# Mutations in a nanobody designed against PncC

The target is the bacterial nicotinamide-nucleotide amidohydrolase PncC.

Target sequence: MFIKNNIKKILKKKYKIAIAESCTGGRICYELTKISGISKIFISGVIAYSNSSKIKILNVKKESLIKYGAVSKEVAIEMAKNILKITKSDYSISTTGISGPTGFSKKKPLGLVYIAISNKKITKVYKNIFKGSRINIQKKATEKSIELLVKNF

Starting nanobody (VHH), numbered sequentially rather than by an antibody scheme: QVQLAESGGGLVQAGGSLRLSCAASGRLSSLDALGWFRQAPGKERDFVAGIDTEDSSTYYADSVKGRFTITRDNYKNTLYLQMDSLKPEDTAVYYCKGLDFDIRRSFEAEVWGQGTLVTVSS

Predicted structure:
């Protein structure tokens, strides 16, 4: 109910949106596309799961990946800004993070997910640490992303 | 999977020079980018220098620009960090890092060496 009700609020606006996902695996796009009429606002979703796809599809800078790694505020910002530019959308959202059960470190804990939201003028990035299994982390990151998108629409 | 090993650390006086080496068990060319990081006592691991293996573009932290040079020798399969005009604040454990931007199957997108200690005395 939470996701569906938030998506219905988005449908009333005329803004176009694009989604750049990594750790969420397409879940944001999936939740959006369950709603009848979403094609009026939803332009495109990209799952840039590998570093190579972040570079080749989303034009993420190799320098940013070398310097900060894929799970970083800097890469989340680039993913959001670049999908916005590529699709000529009004708003975009990106996710990059660590769903587990492996891939975490002392500096980057399990459940760390950066969510960035961008329009032509401003980009906001949110650091989150979600708890639970791989699937729970992905679901929570998806819910938070849609909440933040509605909040900034 | 590539394994990395650093060498060349040691004690050096301020203003001196040192060259670090990072040897690989697999081909360095199989990695998309290479870099050096350092961890000073009580600090987090920080970026020092990086190199793109495709076009050889180099990147440096502001604190080391003009003093440090990252290079790669494909024949020796070795990454180097030339450190000149060393300062006491350069004292740290230095780590070699490799990135695989085109992950087909790996437990980790990054590979790290064990570290080599550099101590710069005043």
């Amino acid at each position: 109910m939470f996701i569906k009700n938030n998506i219905k609020k988005i449908l009333k606006k005329k803004y176009k949106i694009a989604i750049a996902e990594s750790c969420t695996g397409g879940r944001i796009c999936y939740e959006l596309t369950k709603i009848s009429g979403i094609s009026k606002i939803f332009i495109s979703g990209v799952i840039a799961y590998s570093n190579s796809s972040k570079i080749k599809i989303l034009n993420v800078k190799k320098e940013s990946l070398i310097k900060y790694g894929a799970v970083s505020k800097e890469v989340a910002i680039e993913m959001a800004k670049n999908i916005l530019k590529i699709t000529k959308s009004d708003y975009s959202i990106s996710t990059t993070g660590i769903s587990g059960p492996t891939g975490f470190s002392k500096k980057k804990p399990l459940g760390l997910v950066y969510i960035a939201i961008s329009n032509k003028k401003i980009t906001k990035v949110y650091k989150n640490i979600f708890k639970g299994s791989r699937i729970n982390i992905q679901k929570k990151a998806t819910e938070k992303s849609i909440e933040l998108l509605v909040k900034n629409f | 999977q590539v394994q990395l090993a650093e060498s060349g650390g040691g004690l050096v006086q301020a203003g001196g020079s040192l060259r670090l080496s990072c040897a690989a068990s697999g081909r360095l060319s199989s990695l998309d980018a290479l870099g050096w990081f350092r961890q000073a006592p009580g600090k987090e691991r920080d970026f020092v220098a990086g190199i793109d293996t495709e076009d050889s573009s180099t990147y440096y932290a502001d604190s080391v620009k003009g003093r440090f040079t990252i290079t790669r020798d494909n024949y020796k399969n070795t990454l180097y960090l030339q450190m000149d005009s060393l300062k006491p604040e350069d004292t740290a454990v230095y780590y070699c890092k490799g990135l695989d931007f085109d992950i087909r199957r790996s437990f980790e997108a990054e590979v790290w060496g064990q570290g080599t200690l550099v101590t710069v005395s005043s």

All structures and outcomes here come from computational prediction, and none has been measured in an experiment.

## A33Y

The first design replaces Ala33 in the binder's CDR1 with tyrosine. In the starting nanobody, which serves as the baseline, the alanine methyl group rests against target Ile66.

Predicted affinity is much lower, and the mutation is dropped. The variant cannot be placed on the target with confidence, so its contacts are unknown. A plausible explanation is that the rigid phenol ring needs more room than the space beside target Ile66 provides.

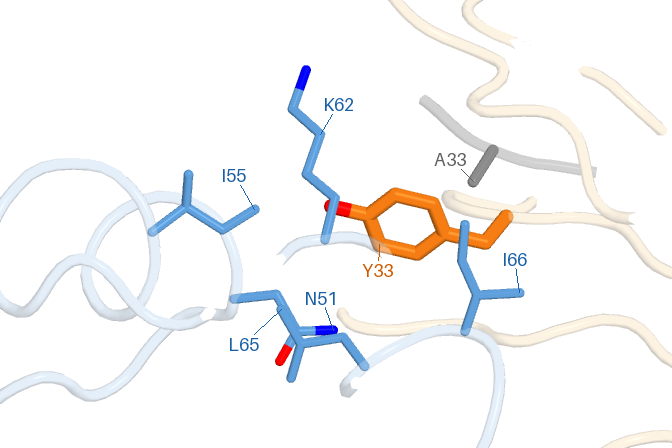
A33Y is shown with the old side chain in gray, the new one in orange, and target residues Asn51, Ile55, Lys62, Leu65 and Ile66 in blue. These views use one predicted model apiece and draw its polar contacts as dashes; the text counts only contacts that most of the models share.

## G50V

Binder Gly50, in CDR2, only grazes target Ile66. This design gives it the branched hydrocarbon side chain of valine.

The result is a far poorer predicted binder, and the baseline keeps its glycine. No reliable binding arrangement emerges. Although valine is chemically suited to an isoleucine neighbour, there may be no space for it here, or the binder's backbone may depend on the conformational freedom of glycine.

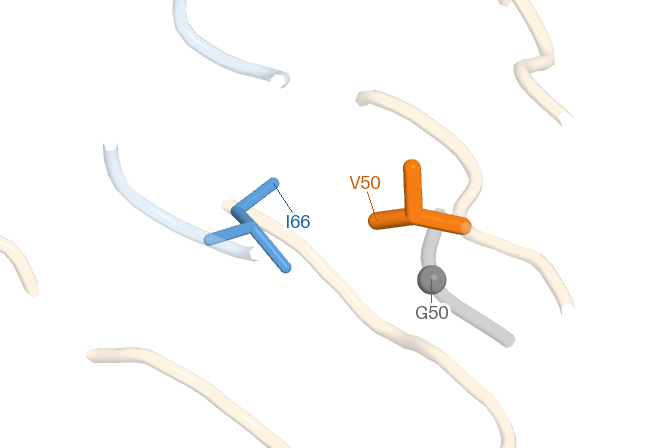
G50V is shown beside target Ile66.

## F107E

Phe107 in the binder's CDR3 has no consistent contact with the target. The mutation exchanges its aromatic ring for the negatively charged side chain of glutamate.

This design is predicted to bind better, and F107E enters the baseline. Glu107 lies against target Gly103, and its neighbours in the loop also engage: binder Arg105 hydrogen-bonds to target Thr102, and binder Ser106 to target Asn51. Arg105 also comes close to target Arg134, a potentially repulsive pairing. The gain may reflect CDR3 settling closer to the target, with the added polar contacts outweighing that repulsion.

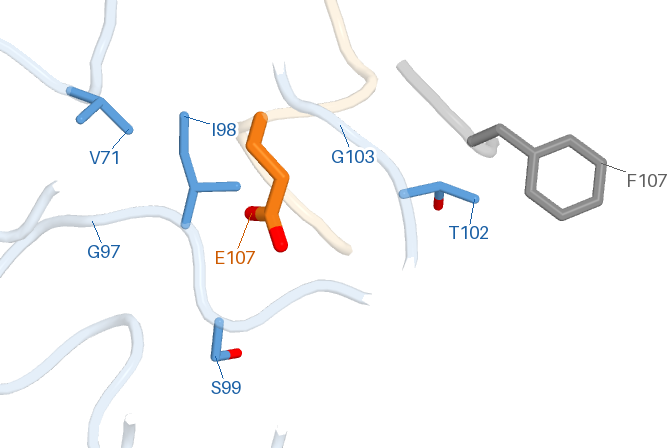
F107E is shown with the old binder laid onto the new pose, near target residues including Ser99, Thr102 and Gly103.

## G50K and D52N

Two CDR2 mutations are made together. Lysine replaces binder Gly50, at the edge of target Ile66, and asparagine replaces binder Asp52, which forms a salt bridge with target Lys62.

The pair underperforms severely in silico, and neither mutation is kept. The modelled complex is too uncertain to inspect. Removing a negative charge and adding a positive one probably disfavors the approach to target Lys62, while lysine may also crowd position 50, as suggested for valine. The separate cost of D52N cannot be judged.

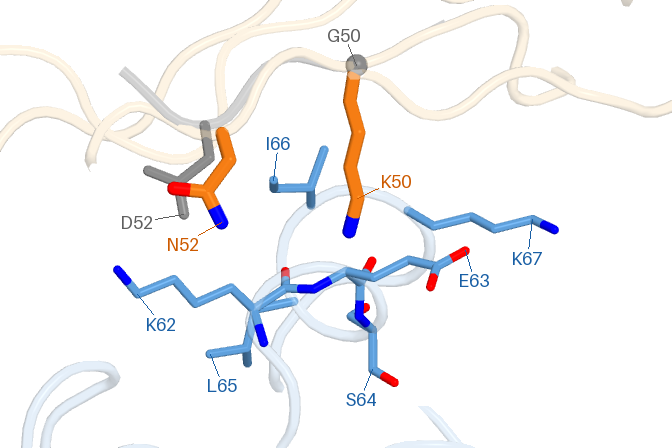
The G50K and D52N variant is laid onto the earlier design's pose, alongside target residues Lys62 through Lys67.

## D102Y

Binder Asp102, in CDR3, makes marginal contact with target Ser52. Here it becomes a larger, uncharged tyrosine.

Predicted affinity is essentially unchanged, so the baseline stands. Tyr102 sits more fully against target Ser52. Hydrogen bonds involving the backbone appear from binder Asp100 to target Asn51 and from binder Phe101 to target Asn51 and Ser52, but Phe101 loses contact with target Leu65. The polar gains and the hydrophobic loss may roughly cancel.

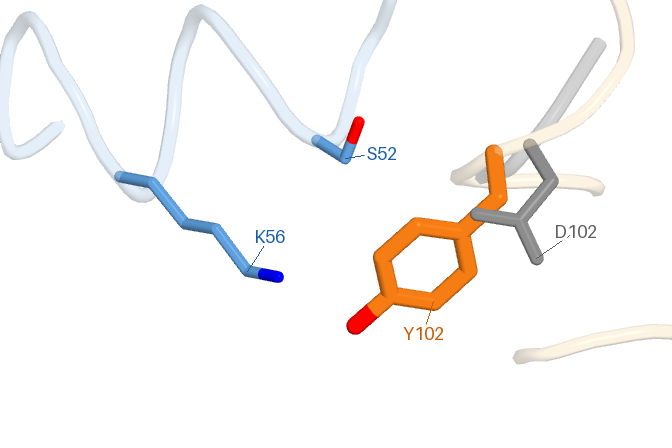
D102Y is shown with target Ser52 and Lys56.

## A33L

This design changes binder Ala33, the CDR1 residue that meets target Ile66, to leucine.

It is predicted to bind about as well as the baseline, and alanine is retained. Leu33 reaches target Lys62 as well as Ile66, and binder Phe47 gains contact with that isoleucine. Meanwhile, binder Phe101 gives up a main-chain hydrogen bond with target Ser52 and its contact with target Leu65. Position 33 seems to accommodate a flexible aliphatic group more readily than a tyrosine ring, though without net benefit.

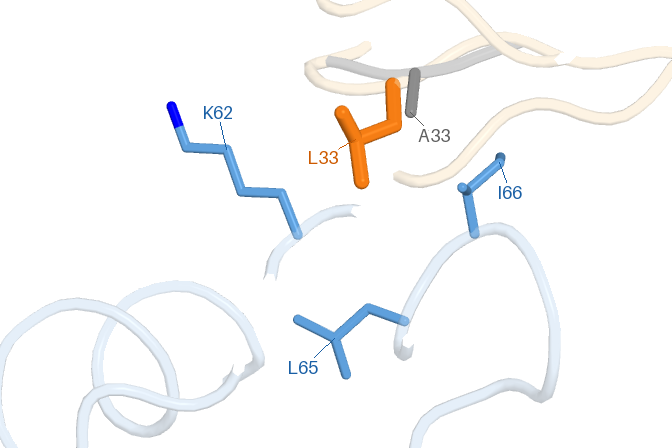
A33L is shown with target Lys62, Leu65 and Ile66.

## S106G

Ser106 in the binder's CDR3 hydrogen-bonds to the backbone of target Tyr49 and Asn51, with further hydrogen bonds to target Asn51 and Lys54. Mutation to glycine removes its side chain.

The change is expected to hurt binding and is not adopted. Gly106 merely brushes target Tyr49. Binder Arg105 loses its hydrogen bond to target Thr102, and binder Phe101 its main-chain bond with target Ser52. Arg105 does move clear of target Arg134, and binder Asp52 fits closer to target Lys62, but these shifts appear insufficient. The serine hydroxyl probably anchors this part of the loop, which glycine would leave more mobile.

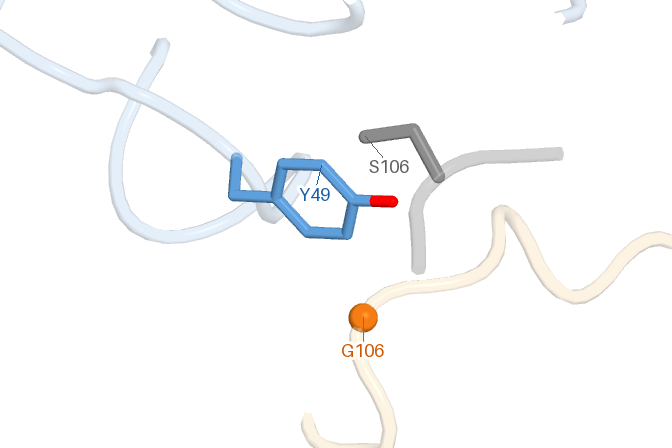
S106G is shown near target Tyr49, with the old binder laid onto the new pose.

## Y59K

The ring of binder Tyr59, in CDR2, lies across target Glu63 and Ile66. This design substitutes lysine.

Predicted affinity falls sharply, and the tyrosine stays. The prediction gives no dependable placement for the variant. Lysine could in principle pair with target Glu63, but its slender, charged side chain is probably a poor substitute for a broad ring against this helical surface.

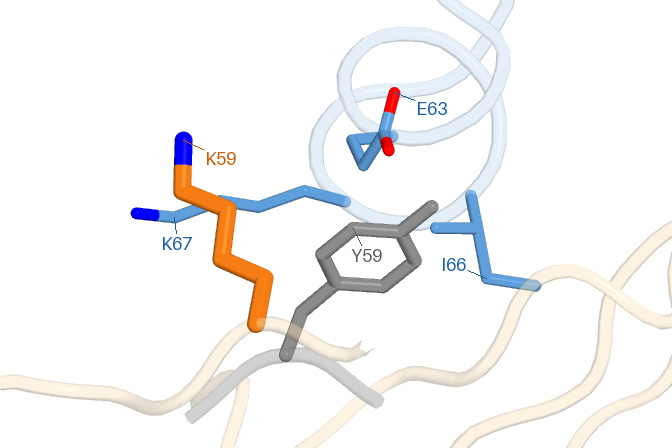
Y59K is shown with target Glu63, Ile66 and Lys67.

## L34I

Binder Leu34, in CDR1, has only glancing contact with target Ile66. Isoleucine preserves its size and hydrophobicity while moving the branch point nearer the backbone.

The design is a poorer predicted binder, leaving the baseline as it is. Ile34 has no persistent target contact, and binder Glu107 no longer meets target Gly103. These contacts do not readily explain the result, although altered packing within the nanobody could be passed on to CDR3.

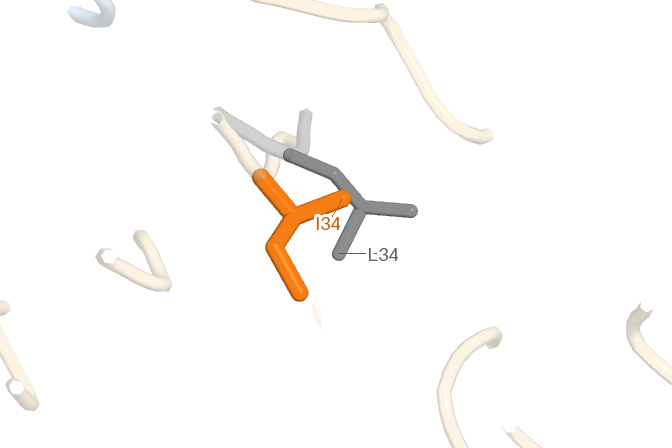
L34I is shown with no target residue close enough to be drawn.

## Y59I

Isoleucine now replaces binder Tyr59, putting a branched, nonpolar group where the CDR2 ring meets target Glu63 and Ile66.

This design is predicted to bind far worse and is set aside. As with lysine, no trustworthy complex is obtained. Hydrophobicity alone appears insufficient at this position, which suggests that the reach or flat shape of tyrosine matters.

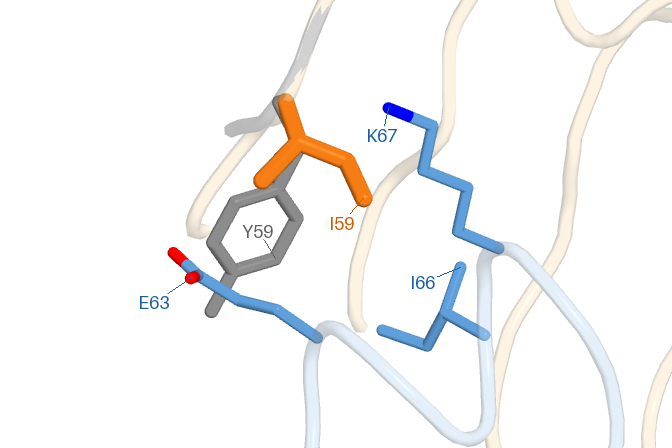
Y59I is shown with target Glu63, Ile66 and Lys67.

## R104S

Arg104 in the binder's CDR3 skims target Tyr49 and Ser50. The mutation trades its long, positive side chain for a small, neutral serine.

In silico, the design performs on a par with the baseline, which keeps Arg104. Ser104 retains faint contact with target Tyr49. Binder Phe101 loses contact with target Leu65, and binder Ser106 loses a hydrogen bond to target Asn51, while binder Arg105 moves away from the like charge of target Arg134. The arginine at position 104 seems to contribute little directly, and the other changes may offset each other.

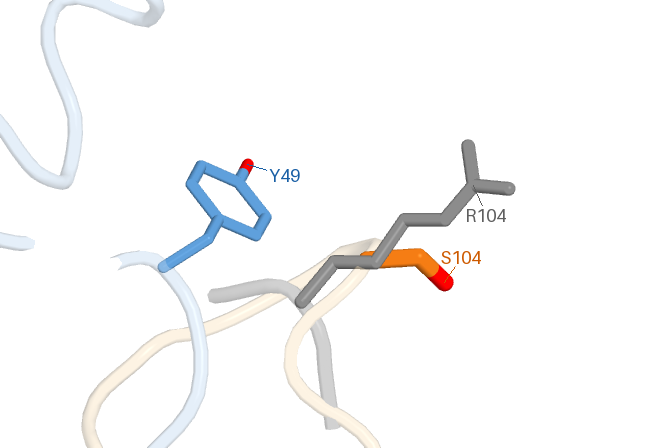
R104S is shown near target Tyr49, with the old binder laid onto the new pose.

## D102Y and I103Y

Adjacent CDR3 residues both become tyrosine. In the baseline, binder Asp102 lightly contacts target Ser52, and binder Ile103 is similarly peripheral to target Ser50.

Predicted affinity is higher, and both mutations join F107E in the baseline. Tyr102 rests against target Ser52 and Lys56, whereas Tyr103 makes no stable target contact. Binder Asp100 gains a backbone hydrogen bond to target Asn51. Binder Phe101 gains a backbone hydrogen bond and close contact with target Ser52, while parting from target Leu65.

Because D102Y alone is neutral, I103Y appears to be needed for the gain, perhaps by shaping the loop so that Tyr102 reaches target Lys56. Whether I103Y would help by itself is untested.

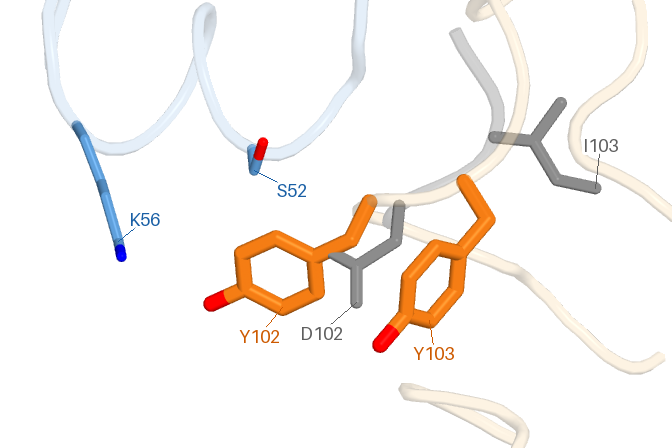
D102Y and I103Y are shown with target Ser52 and Lys56.

## Y59N

Binder Tyr59 still covers target Glu63 and Ile66 in the new baseline. This design shortens it to a polar asparagine.

The variant underperforms in silico and is not carried forward. Asn59 keeps only a slight contact with target Glu63, and binder Asp100 loses its backbone hydrogen bond to target Asn51. The penalty is milder than for lysine or isoleucine, although the baseline differs. All three results are consistent with a need for the ring's broad contact surface.

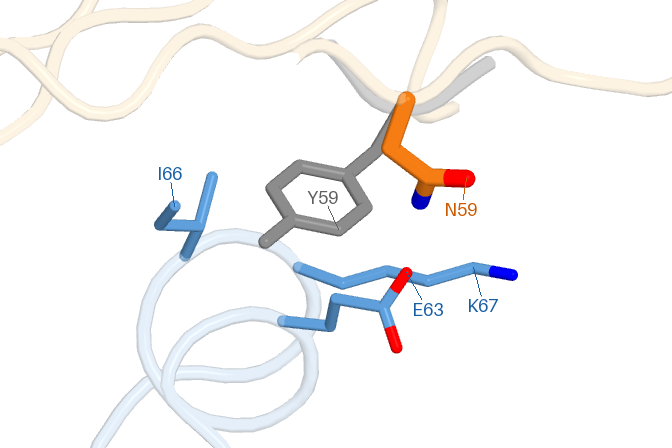
Y59N is shown with target Glu63, Ile66 and Lys67.

## L99Y

Leu99 in the binder's CDR3 makes hydrophobic contact with target Leu65 and Ile66. Its replacement, tyrosine, has an aromatic ring tipped with a hydroxyl.

The design outperforms the baseline in silico and takes its place. Tyr99 stays against target Ile66 and hydrogen-bonds to that residue's backbone. The binder also shifts: its framework residues Glu44 and Asp46 gain close contact and a salt bridge, respectively, with target Lys107, and its Tyr59 reaches target Lys67.

Binder Lys97 loses its own hydrogen bond to the target Ile66 backbone, and binder Asp100 and Phe101 lose backbone hydrogen bonds to target Asn51 and Ser52. The benefit probably comes from tyrosine combining nonpolar contact with hydrogen bonding, together with the new orientation.

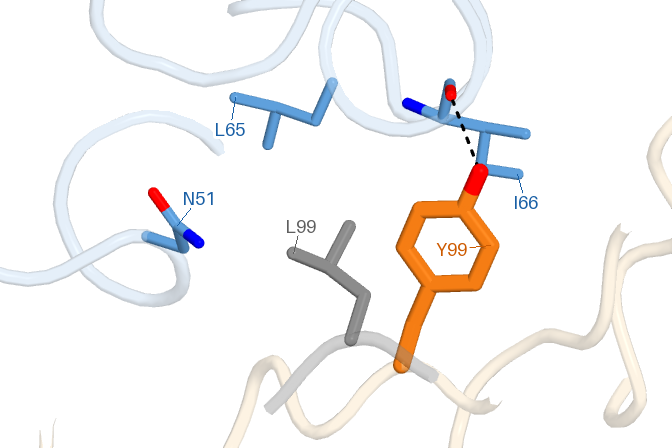
L99Y is shown with target Asn51, Leu65 and Ile66.

## F101V

Binder Phe101, in CDR3, nestles among target Asn51, Ile55, Leu65 and Ile66. Valine keeps the position hydrophobic but makes it much smaller.

This mutation is expected to hurt binding greatly, and Phe101 remains. Val101 forms a backbone hydrogen bond to target Asn51 but loses the ring's contacts, and the binder changes position. Binder Glu107 gains a salt bridge with target Lys108, and binder Glu108 meets target Gly103. However, binder Glu44 and Asp46 lose their interactions with target Lys107, and binder Glu54 its salt bridge with target Lys62. Valine is probably too short to span this largely hydrophobic patch.

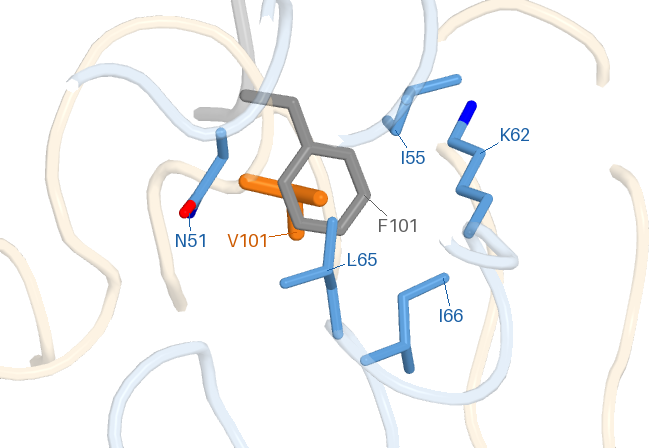
F101V is shown with target Asn51, Ile55, Lys62, Leu65 and Ile66.

## F101V and R104P

This design pairs valine at binder position 101 with proline at position 104, both in CDR3. In the baseline, Phe101 contacts target Asn51, Ile55, Leu65 and Ile66, while Arg104 just reaches target Ser50.

Predicted affinity is lower, and neither mutation is kept. Val101 makes a backbone hydrogen bond to target Asn51 and contacts target Lys62, Leu65 and Ile66, while Pro104 rests on target Asn51. Binder Asp32 and Asp52 gain contacts with target Lys62, and binder Tyr102 gains a main-chain hydrogen bond with target Ser52 but leaves target Lys56.

The loss is smaller than with F101V alone, so proline may hold the loop in a shape that brings valine closer to the target. Even then, contact with target Ile55 is not recovered.

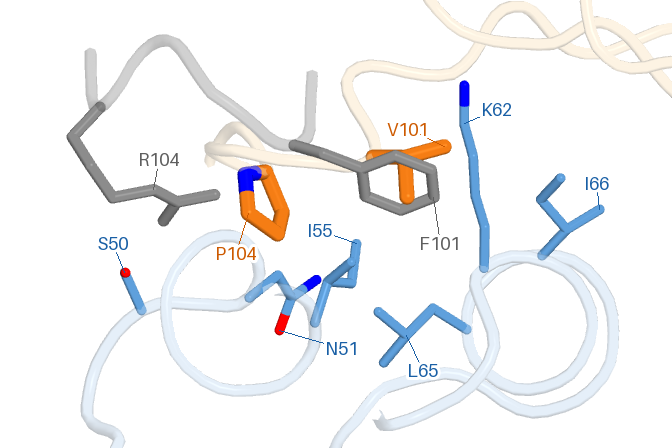
F101V and R104P are shown with target Ser50, Asn51, Ile55, Lys62, Leu65 and Ile66.

## The resulting design and the target's preferences

The best design carries L99Y, D102Y, I103Y and F107E. It is predicted to bind far better than the starting nanobody, and its interface is modelled with moderate confidence.

Final sequence: QVQLAESGGGLVQAGGSLRLSCAASGRLSSLDALGWFRQAPGKERDFVAGIDTEDSSTYYADSVKGRFTITRDNYKNTLYLQMDSLKPEDTAVYYCKGYDFYYRRSEEAEVWGQGTLVTVSS

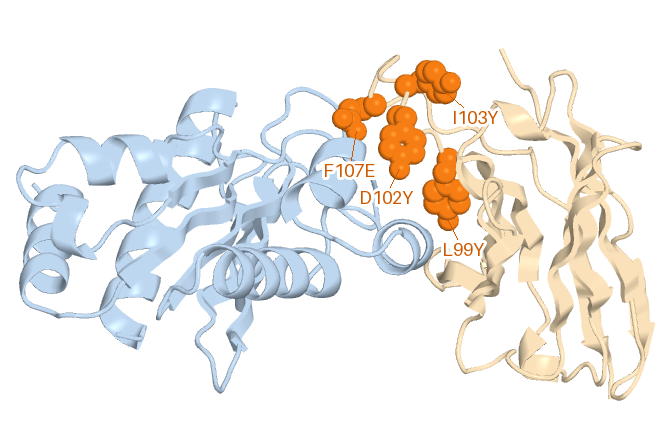
The whole final complex is shown with the target in pale blue, the binder in pale orange, and the side chains that differ from the start as orange spheres.

The predictions favor aromatic side chains around target Ile66 and the neighbouring helical surface. Binder Phe101 spans the patch that includes target Ile55 and Leu65, binder Tyr59 covers target Glu63, Ile66 and Lys67, and binder Tyr99 adds a hydrogen bond to the target backbone. Framework Phe47 belongs to the same cluster, though it is not varied. Nearby, the binder is best left with glycine at position 50, leucine at 34, and alanine or leucine at 33.

Around this core, the modelled interface pairs binder acids with target lysines: Asp52 and Glu54 with Lys62, and Glu44 and Asp46 with Lys107. None of these acids is tested alone. In CDR3, the predictions favor a hydrogen-bonding serine at position 106, glutamate over phenylalanine at 107, and tyrosines together at 102 and 103, while position 104 tolerates serine. They argue against placing a bulky ring at 33, enlarging Gly50, removing the Ser106 hydroxyl, or exchanging the rings at 59 and 101 for non-aromatic side chains.